Minibinder design against a bacterial DUF4258 protein

The site on this bacterial DUF4258 domain-containing protein mixes oily side chains with charges of both signs, so a binder must cover hydrophobic surface without stranding charged groups away from water. All structures and binding changes here are computed predictions, and none has been confirmed by measurement.

Target sequence: MNFIFRSHAIKRMFERSVGPEDMRHVPTTGKTIREYPDDTSYPSRLILGWVADKPLHVVVAVDAGTEASIIITVYEPDPTIWEADFKRKEP

Starting binder sequence: SEEELEEEVFDKFAEFFEIFQDFLLSNANNGPRKDIRKVRARSRKFIKVLVRLFLDFLRRRGLSEKKVRKYKKRLVRFLEWFLDFYIEEFEEDS

The binder has 94 residues and meets the target through helices 1 and 3. Every mutation is in the binder, and each design is compared with the parent, the best design so far.

1. Q: Does the Glu18Lys, Phe78Leu, Glu88Ala design gain or lose predicted affinity? A: It loses affinity. In the parent, Glu18 (helix 1) hydrogen-bonds to the backbone of target Ser7, while on helix 3 Phe78 rests on target Met13 and Glu88 grazes target Arg24. The new design has no reliable docked structure, so the damage cannot be traced.

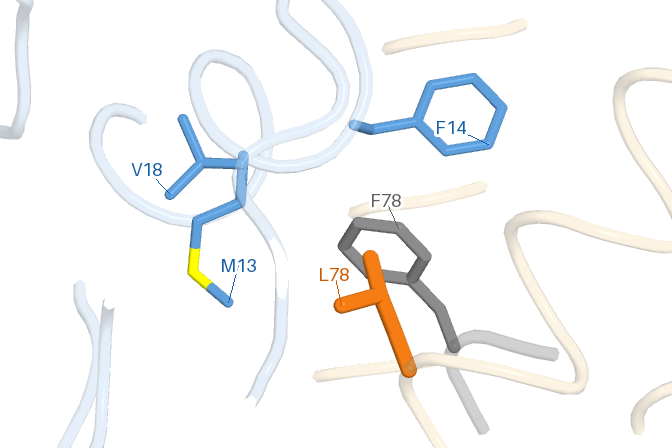
Phe78Leu beside target Met13, Phe14 and Val18, with the old side chain gray, the new one orange and target residues blue. These views use one predicted model apiece and draw its polar contacts as dashes; the text follows the consensus of the predictions, so the two can differ.

2. Q: Are Phe17Leu and Phe85Leu tolerated without loss of predicted affinity? A: Yes, with affinity about unchanged, and the parent stays. Leu17 (helix 1) still covers target Ile10. Position 85 (helix 3) trades target Pro20, Glu21 and Arg24 for target Phe3, and binder Trp81 gains target Phe5 and Met13. The new hydrophobic contacts may offset those lost.

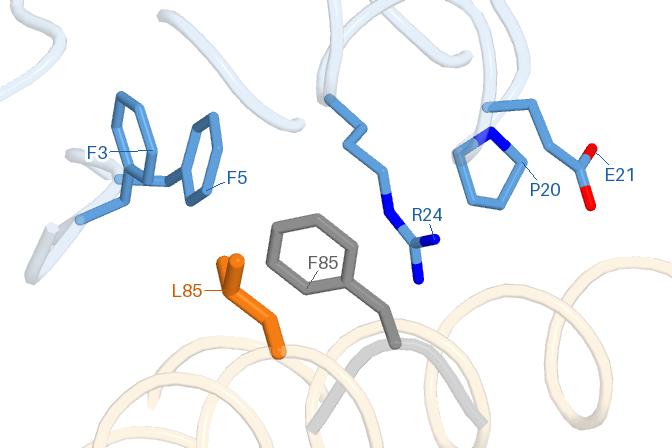
Phe85Leu with target Phe3, Phe5, Pro20, Glu21 and Arg24.

3. Q: Could Glu7Trp and Phe13Tyr, both in helix 1, cost the binder some grip? A: Yes, the modelled grip loosens. Trp7 gives up a salt bridge to target Lys11 and finds no lasting partner. Tyr13 keeps target Phe14 but loses target Ile10. Either the missing charge or the added hydroxyl could be responsible.

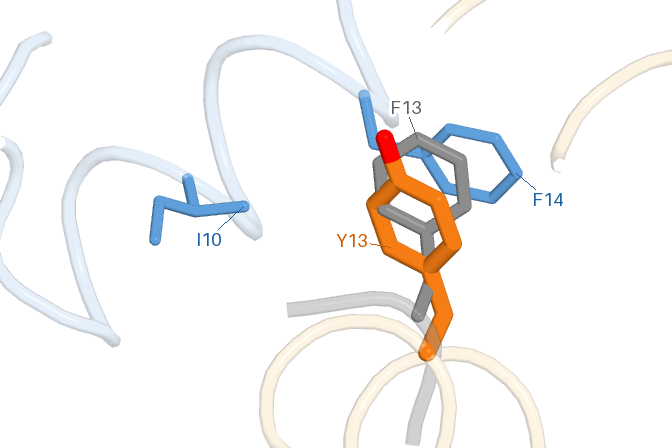
Phe13Tyr with target Ile10 and Phe14.

4. Q: What is the expected affinity change for Phe10Leu? A: An increase, and this design becomes the parent. Leu10 (helix 1) lies against target Lys11, Phe14 and Glu15, as the ring did. Binder Glu7 gains a salt bridge to target Arg12 and escapes the like charge of target Glu15, while binder Trp81 reaches target Ser17 and Val18. The smaller side chain probably lets the helices seat better.

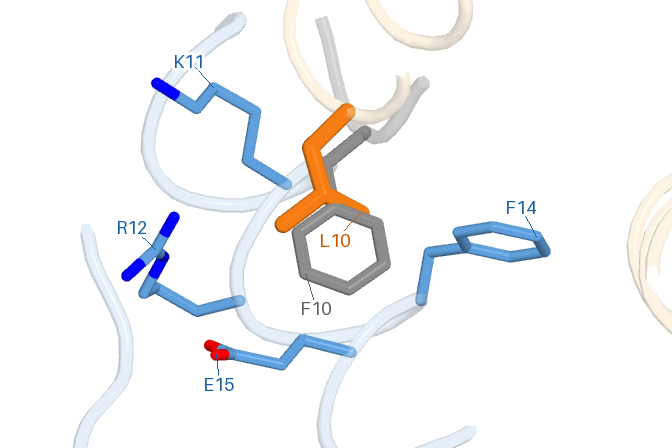
Phe10Leu with target Lys11, Arg12, Phe14 and Glu15.

5. Q: Up, down or flat: how does Phe78Met affect predicted binding? A: Down. Phe78 (helix 3) spans target Ile10, Met13 and Phe14, whereas methionine reaches only the last two. Binder Phe82 also loses target Ile10, and binder Glu7 its bridge to target Arg12. With this parent's neighboring side chains, the ring seems to fill the space better.

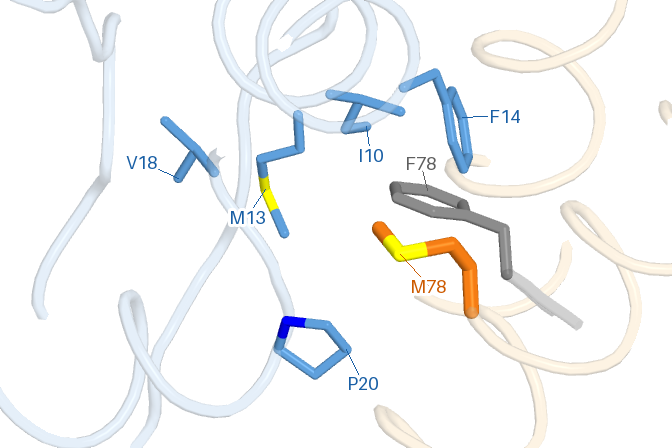
Phe78Met with target Ile10, Met13, Phe14, Val18 and Pro20.

6. Q: Is Phe13Gln with Phe17Ala a predicted improvement or a regression? A: A regression. Two rings leave helix 1. Gln13 holds target Phe14 but not target Ile10, which Ala17 still touches. Binder Tyr71 loses target Phe14, and binder Arg74 its hydrogen bond to that residue's backbone. In this parent, removing so much bulk may loosen the packing.

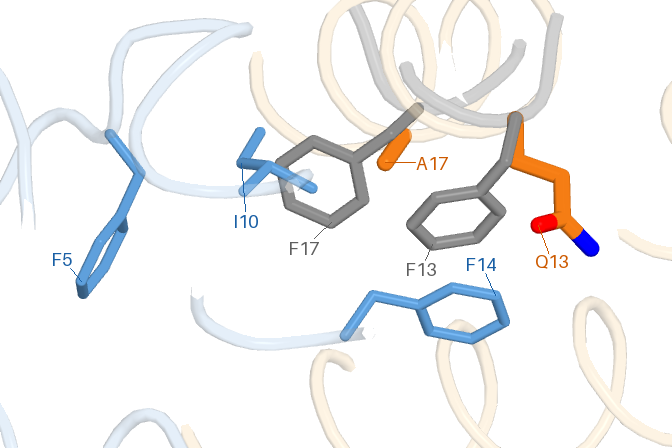
Phe13Gln and Phe17Ala with target Phe5, Ile10 and Phe14.

7. Q: Does the Glu18Val, Tyr86Phe, Asp93Gln design gain or lose predicted affinity? A: It loses affinity. Val18 (helix 1) touches target Ser7 but cannot keep glutamate's hydrogen bond. On helix 3, Phe86 gives up tyrosine's contact with target Met1 and hydrogen bond to the backbone of target Phe3; position 93 remains peripheral. The two lost bonds are plausible causes, though neither is isolated.

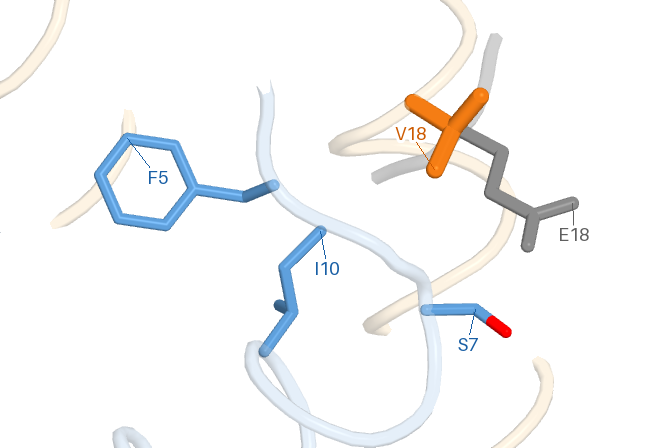
Glu18Val with target Phe5, Ser7 and Ile10.

8. Q: Are Phe78Met, Tyr86Phe and Asp93Gln, all in helix 3, tolerated? A: No, predicted affinity is lost. Met78 retains only target Met13 of the ring's three partners, Phe86 again disengages, and Gln93 just brushes target Met1 and Asn2. Phe78Met alone already hurts this parent, so the other two need not be to blame.

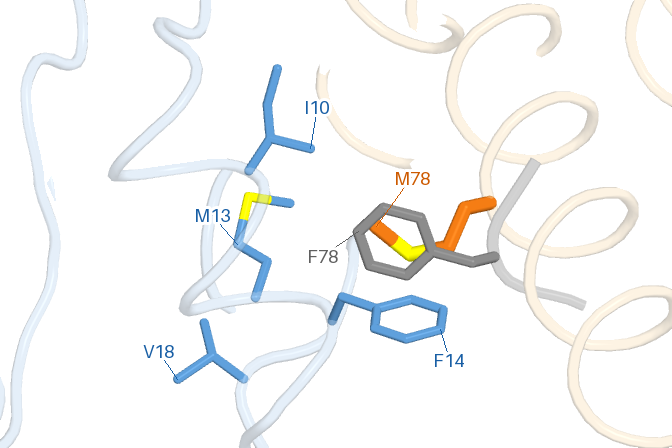
Phe78Met with target Ile10, Met13, Phe14 and Val18.

9. Q: Could Phe13Gln and Asp93Gln cost the binder some grip? A: Yes, the modelled grip loosens sharply. Gln93 (helix 3) gains a hydrogen bond to target Asn2, but Gln13 (helix 1) loses target Ile10, and binder Tyr71 leaves target Phe14. An exposed hydrogen bond at the rim is probably worth little, although the contacts do not explain so large a drop.

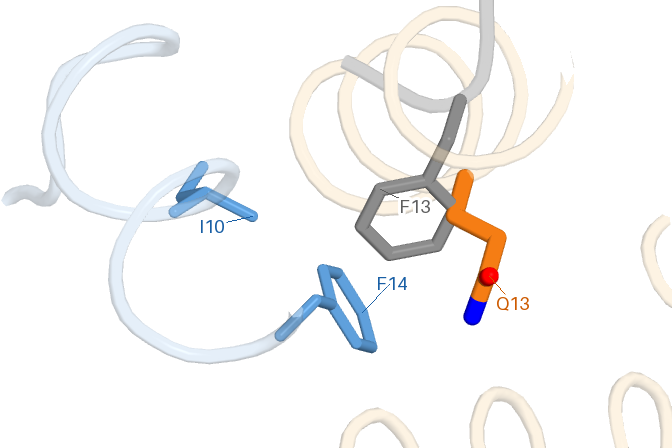
Phe13Gln with target Ile10 and Phe14.

10. Q: What is the expected affinity change for Gln21Leu with Tyr71Phe? A: An increase, and both mutations enter the parent. Gln21 (helix 1) lies along target Ile4 and Phe5 and hydrogen-bonds to the latter's backbone; Leu21 makes no persistent contact. Position 71 (helix 3) stays on target Phe14. The contacts do not explain the gain, though more hydrophobic side chains might stabilize the binder's own fold.

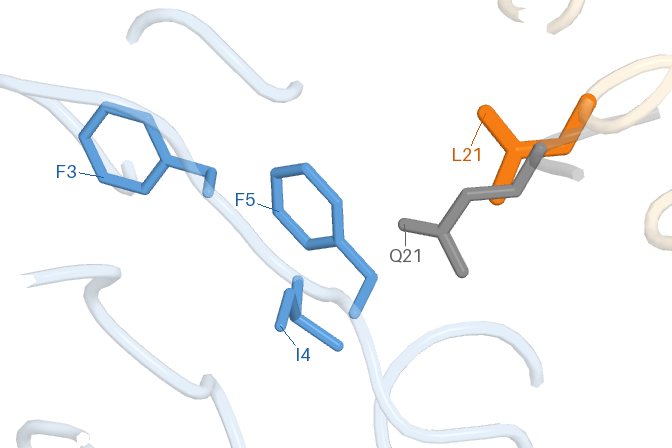
Gln21Leu with target Phe3, Ile4 and Phe5.

11. Q: Up, down or flat: how do Leu21Gln, Val49Lys and Phe78Met affect predicted binding? A: Far down. Gln21 recovers its old contacts, but the binder shifts position, Met78 loses target Phe14, and binder Arg74 loses its hydrogen bond to that residue's backbone. Position 49 (helix 2) has no regular target partner before or after, so any harm from its new charge is probably indirect.

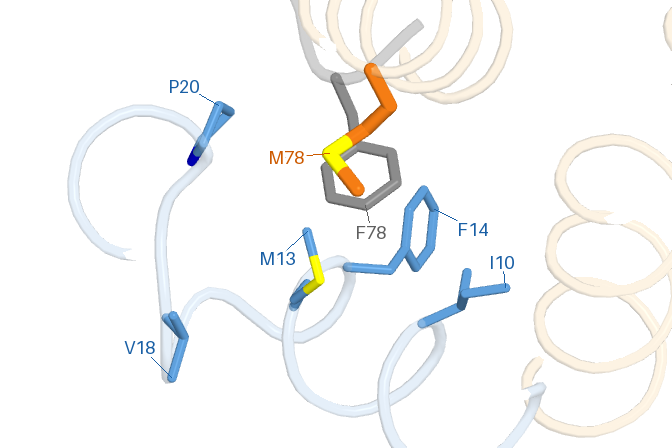
Phe78Met with target Ile10, Met13, Phe14, Val18 and Pro20.

12. Q: Is the Phe13Gln, Leu75Phe, Phe78Met design a predicted improvement or a regression? A: A large regression. In the parent, Phe13 and Phe78 both press on target Phe14, and Leu75 (helix 3) skims it. A new ring at 75 might crowd this cluster, but no dependable bound structure emerges to check that idea.

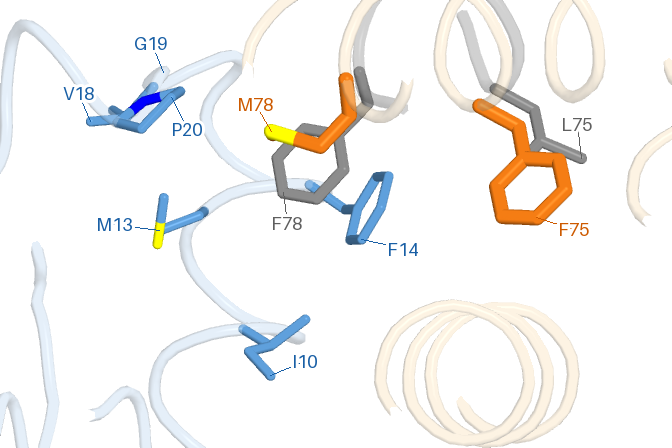
Phe78Met and Leu75Phe with target Ile10, Met13, Phe14, Val18 and Pro20.

13. Q: Does the Phe13Gln, Phe17Ala, Phe78Met design gain or lose predicted affinity? A: It gains affinity and becomes the parent. Gln13 keeps target Phe14 while releasing target Ile10, Ala17 moves from that isoleucine to target Phe14, and Met78 keeps target Met13 and Phe14. Binder Ala14 picks up target Ile10, and binder Glu18 hydrogen-bonds to target Ser7. These mutations fare poorly when split between designs 5 and 6, so the gain may need joint repacking, the newer Leu21 and Phe71, or both.

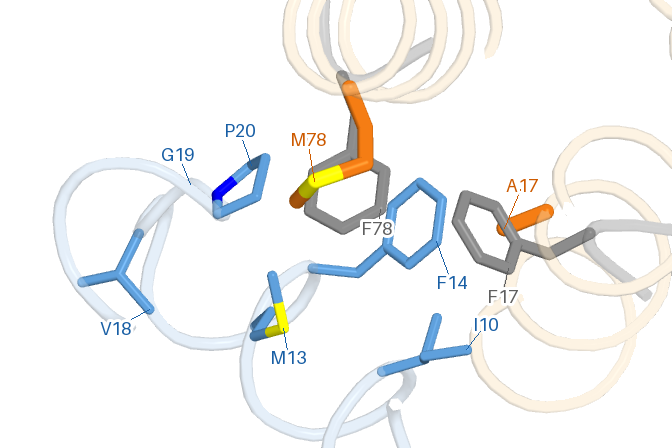
Phe78Met and Phe17Ala with target Ile10, Met13, Phe14, Val18 and Pro20.

14. Q: Is Leu10Tyr tolerated without loss of predicted affinity? A: No, much affinity is lost. Tyr10 meets the same target Lys11, Phe14 and Glu15, but binder Arg74 no longer rests on target Phe14. Since leucine also beats phenylalanine here, an aromatic ring is probably too bulky for this spot.

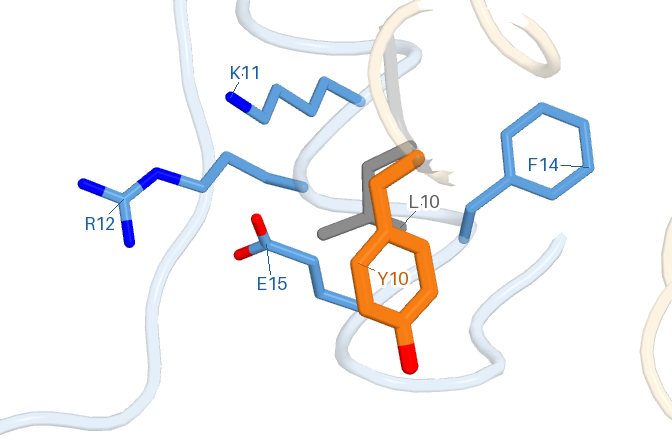
Leu10Tyr with target Lys11, Arg12, Phe14 and Glu15.

15. Q: Could Glu18Val, Leu21Gln and Tyr86Phe cost the binder some grip? A: Yes, the modelled grip loosens. Gln21 regains target Ile4 and Phe5, and Phe86 finds target Phe5 where tyrosine had no steady partner. Val18, however, forfeits the hydrogen bond to target Ser7. That loss may outweigh the added contacts, though the three mutations cannot be separated.

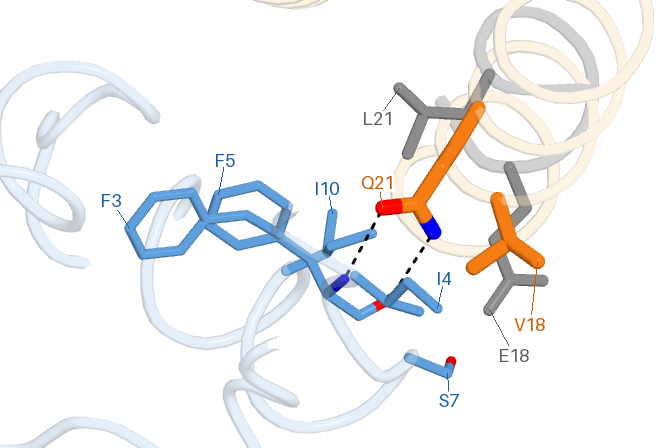
Leu21Gln and Glu18Val with target Phe3, Ile4, Phe5, Ser7 and Ile10.

16. Q: What is the expected affinity change for Asp11Leu, Arg74Glu and Leu75Ala? A: A large decrease. Leu11 (helix 1) replaces a salt bridge to target Lys11 with nonpolar contact. On helix 3, the shorter Glu74 and Ala75 scarcely reach target Phe14, which their predecessors cover. Binder Glu88 also loses its bridge to target Arg24. Lost charge pairing and lost packing may both contribute.

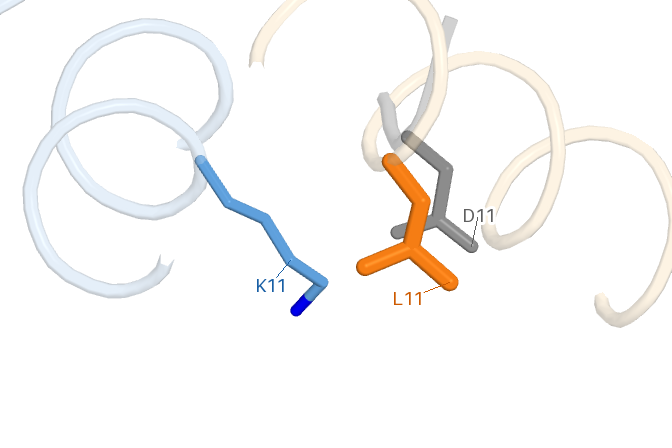
Asp11Leu with target Lys11.

Design 13 is the best overall, with a confidently modelled interface and far better predicted binding than the start. It carries Phe10Leu, Phe13Gln, Phe17Ala, Gln21Leu, Tyr71Phe and Phe78Met.

Final binder sequence: SEEELEEEVLDKQAEFAEIFLDFLLSNANNGPRKDIRKVRARSRKFIKVLVRLFLDFLRRRGLSEKKVRKFKKRLVRMLEWFLDFYIEEFEEDS

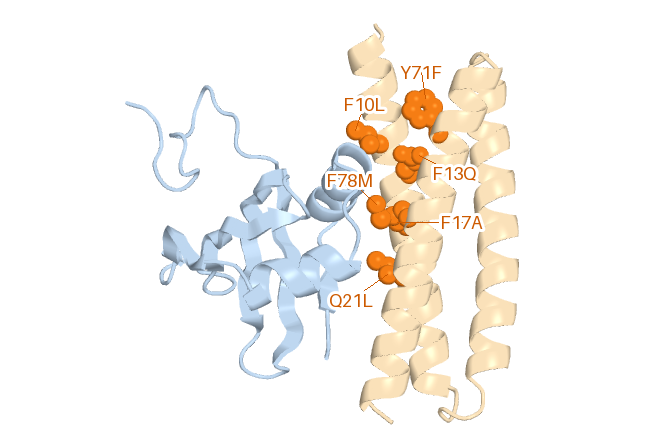
The final complex, with the target pale blue, the binder pale orange and side chains that differ from the start as orange spheres.

The predictions favor a binder that surrounds target Phe14 with fitted side chains: leucine at binder position 10, the best supported single choice, together with Gln13, Ala17, Arg74, Leu75 and Met78. The choices at 13, 17 and 78 help only as a set, in a binder already carrying Leu21 and Phe71. Binder Trp81, Phe82 and Phe85 cover the surface around target Pro20 and Phe5, though leucine at 85 is tolerated alongside Leu17.

Around this hydrophobic center, the favored design places acids: binder Glu7 and Asp11 for target Lys11, Glu7 also for target Arg12, Glu18 for target Ser7, and Glu88 and Glu89 for target Arg24. The predictions argue against rings at binder position 10 and, less directly, against replacing the helix 1 acids, resizing Leu75 or putting lysine at 49, each seen only alongside other mutations.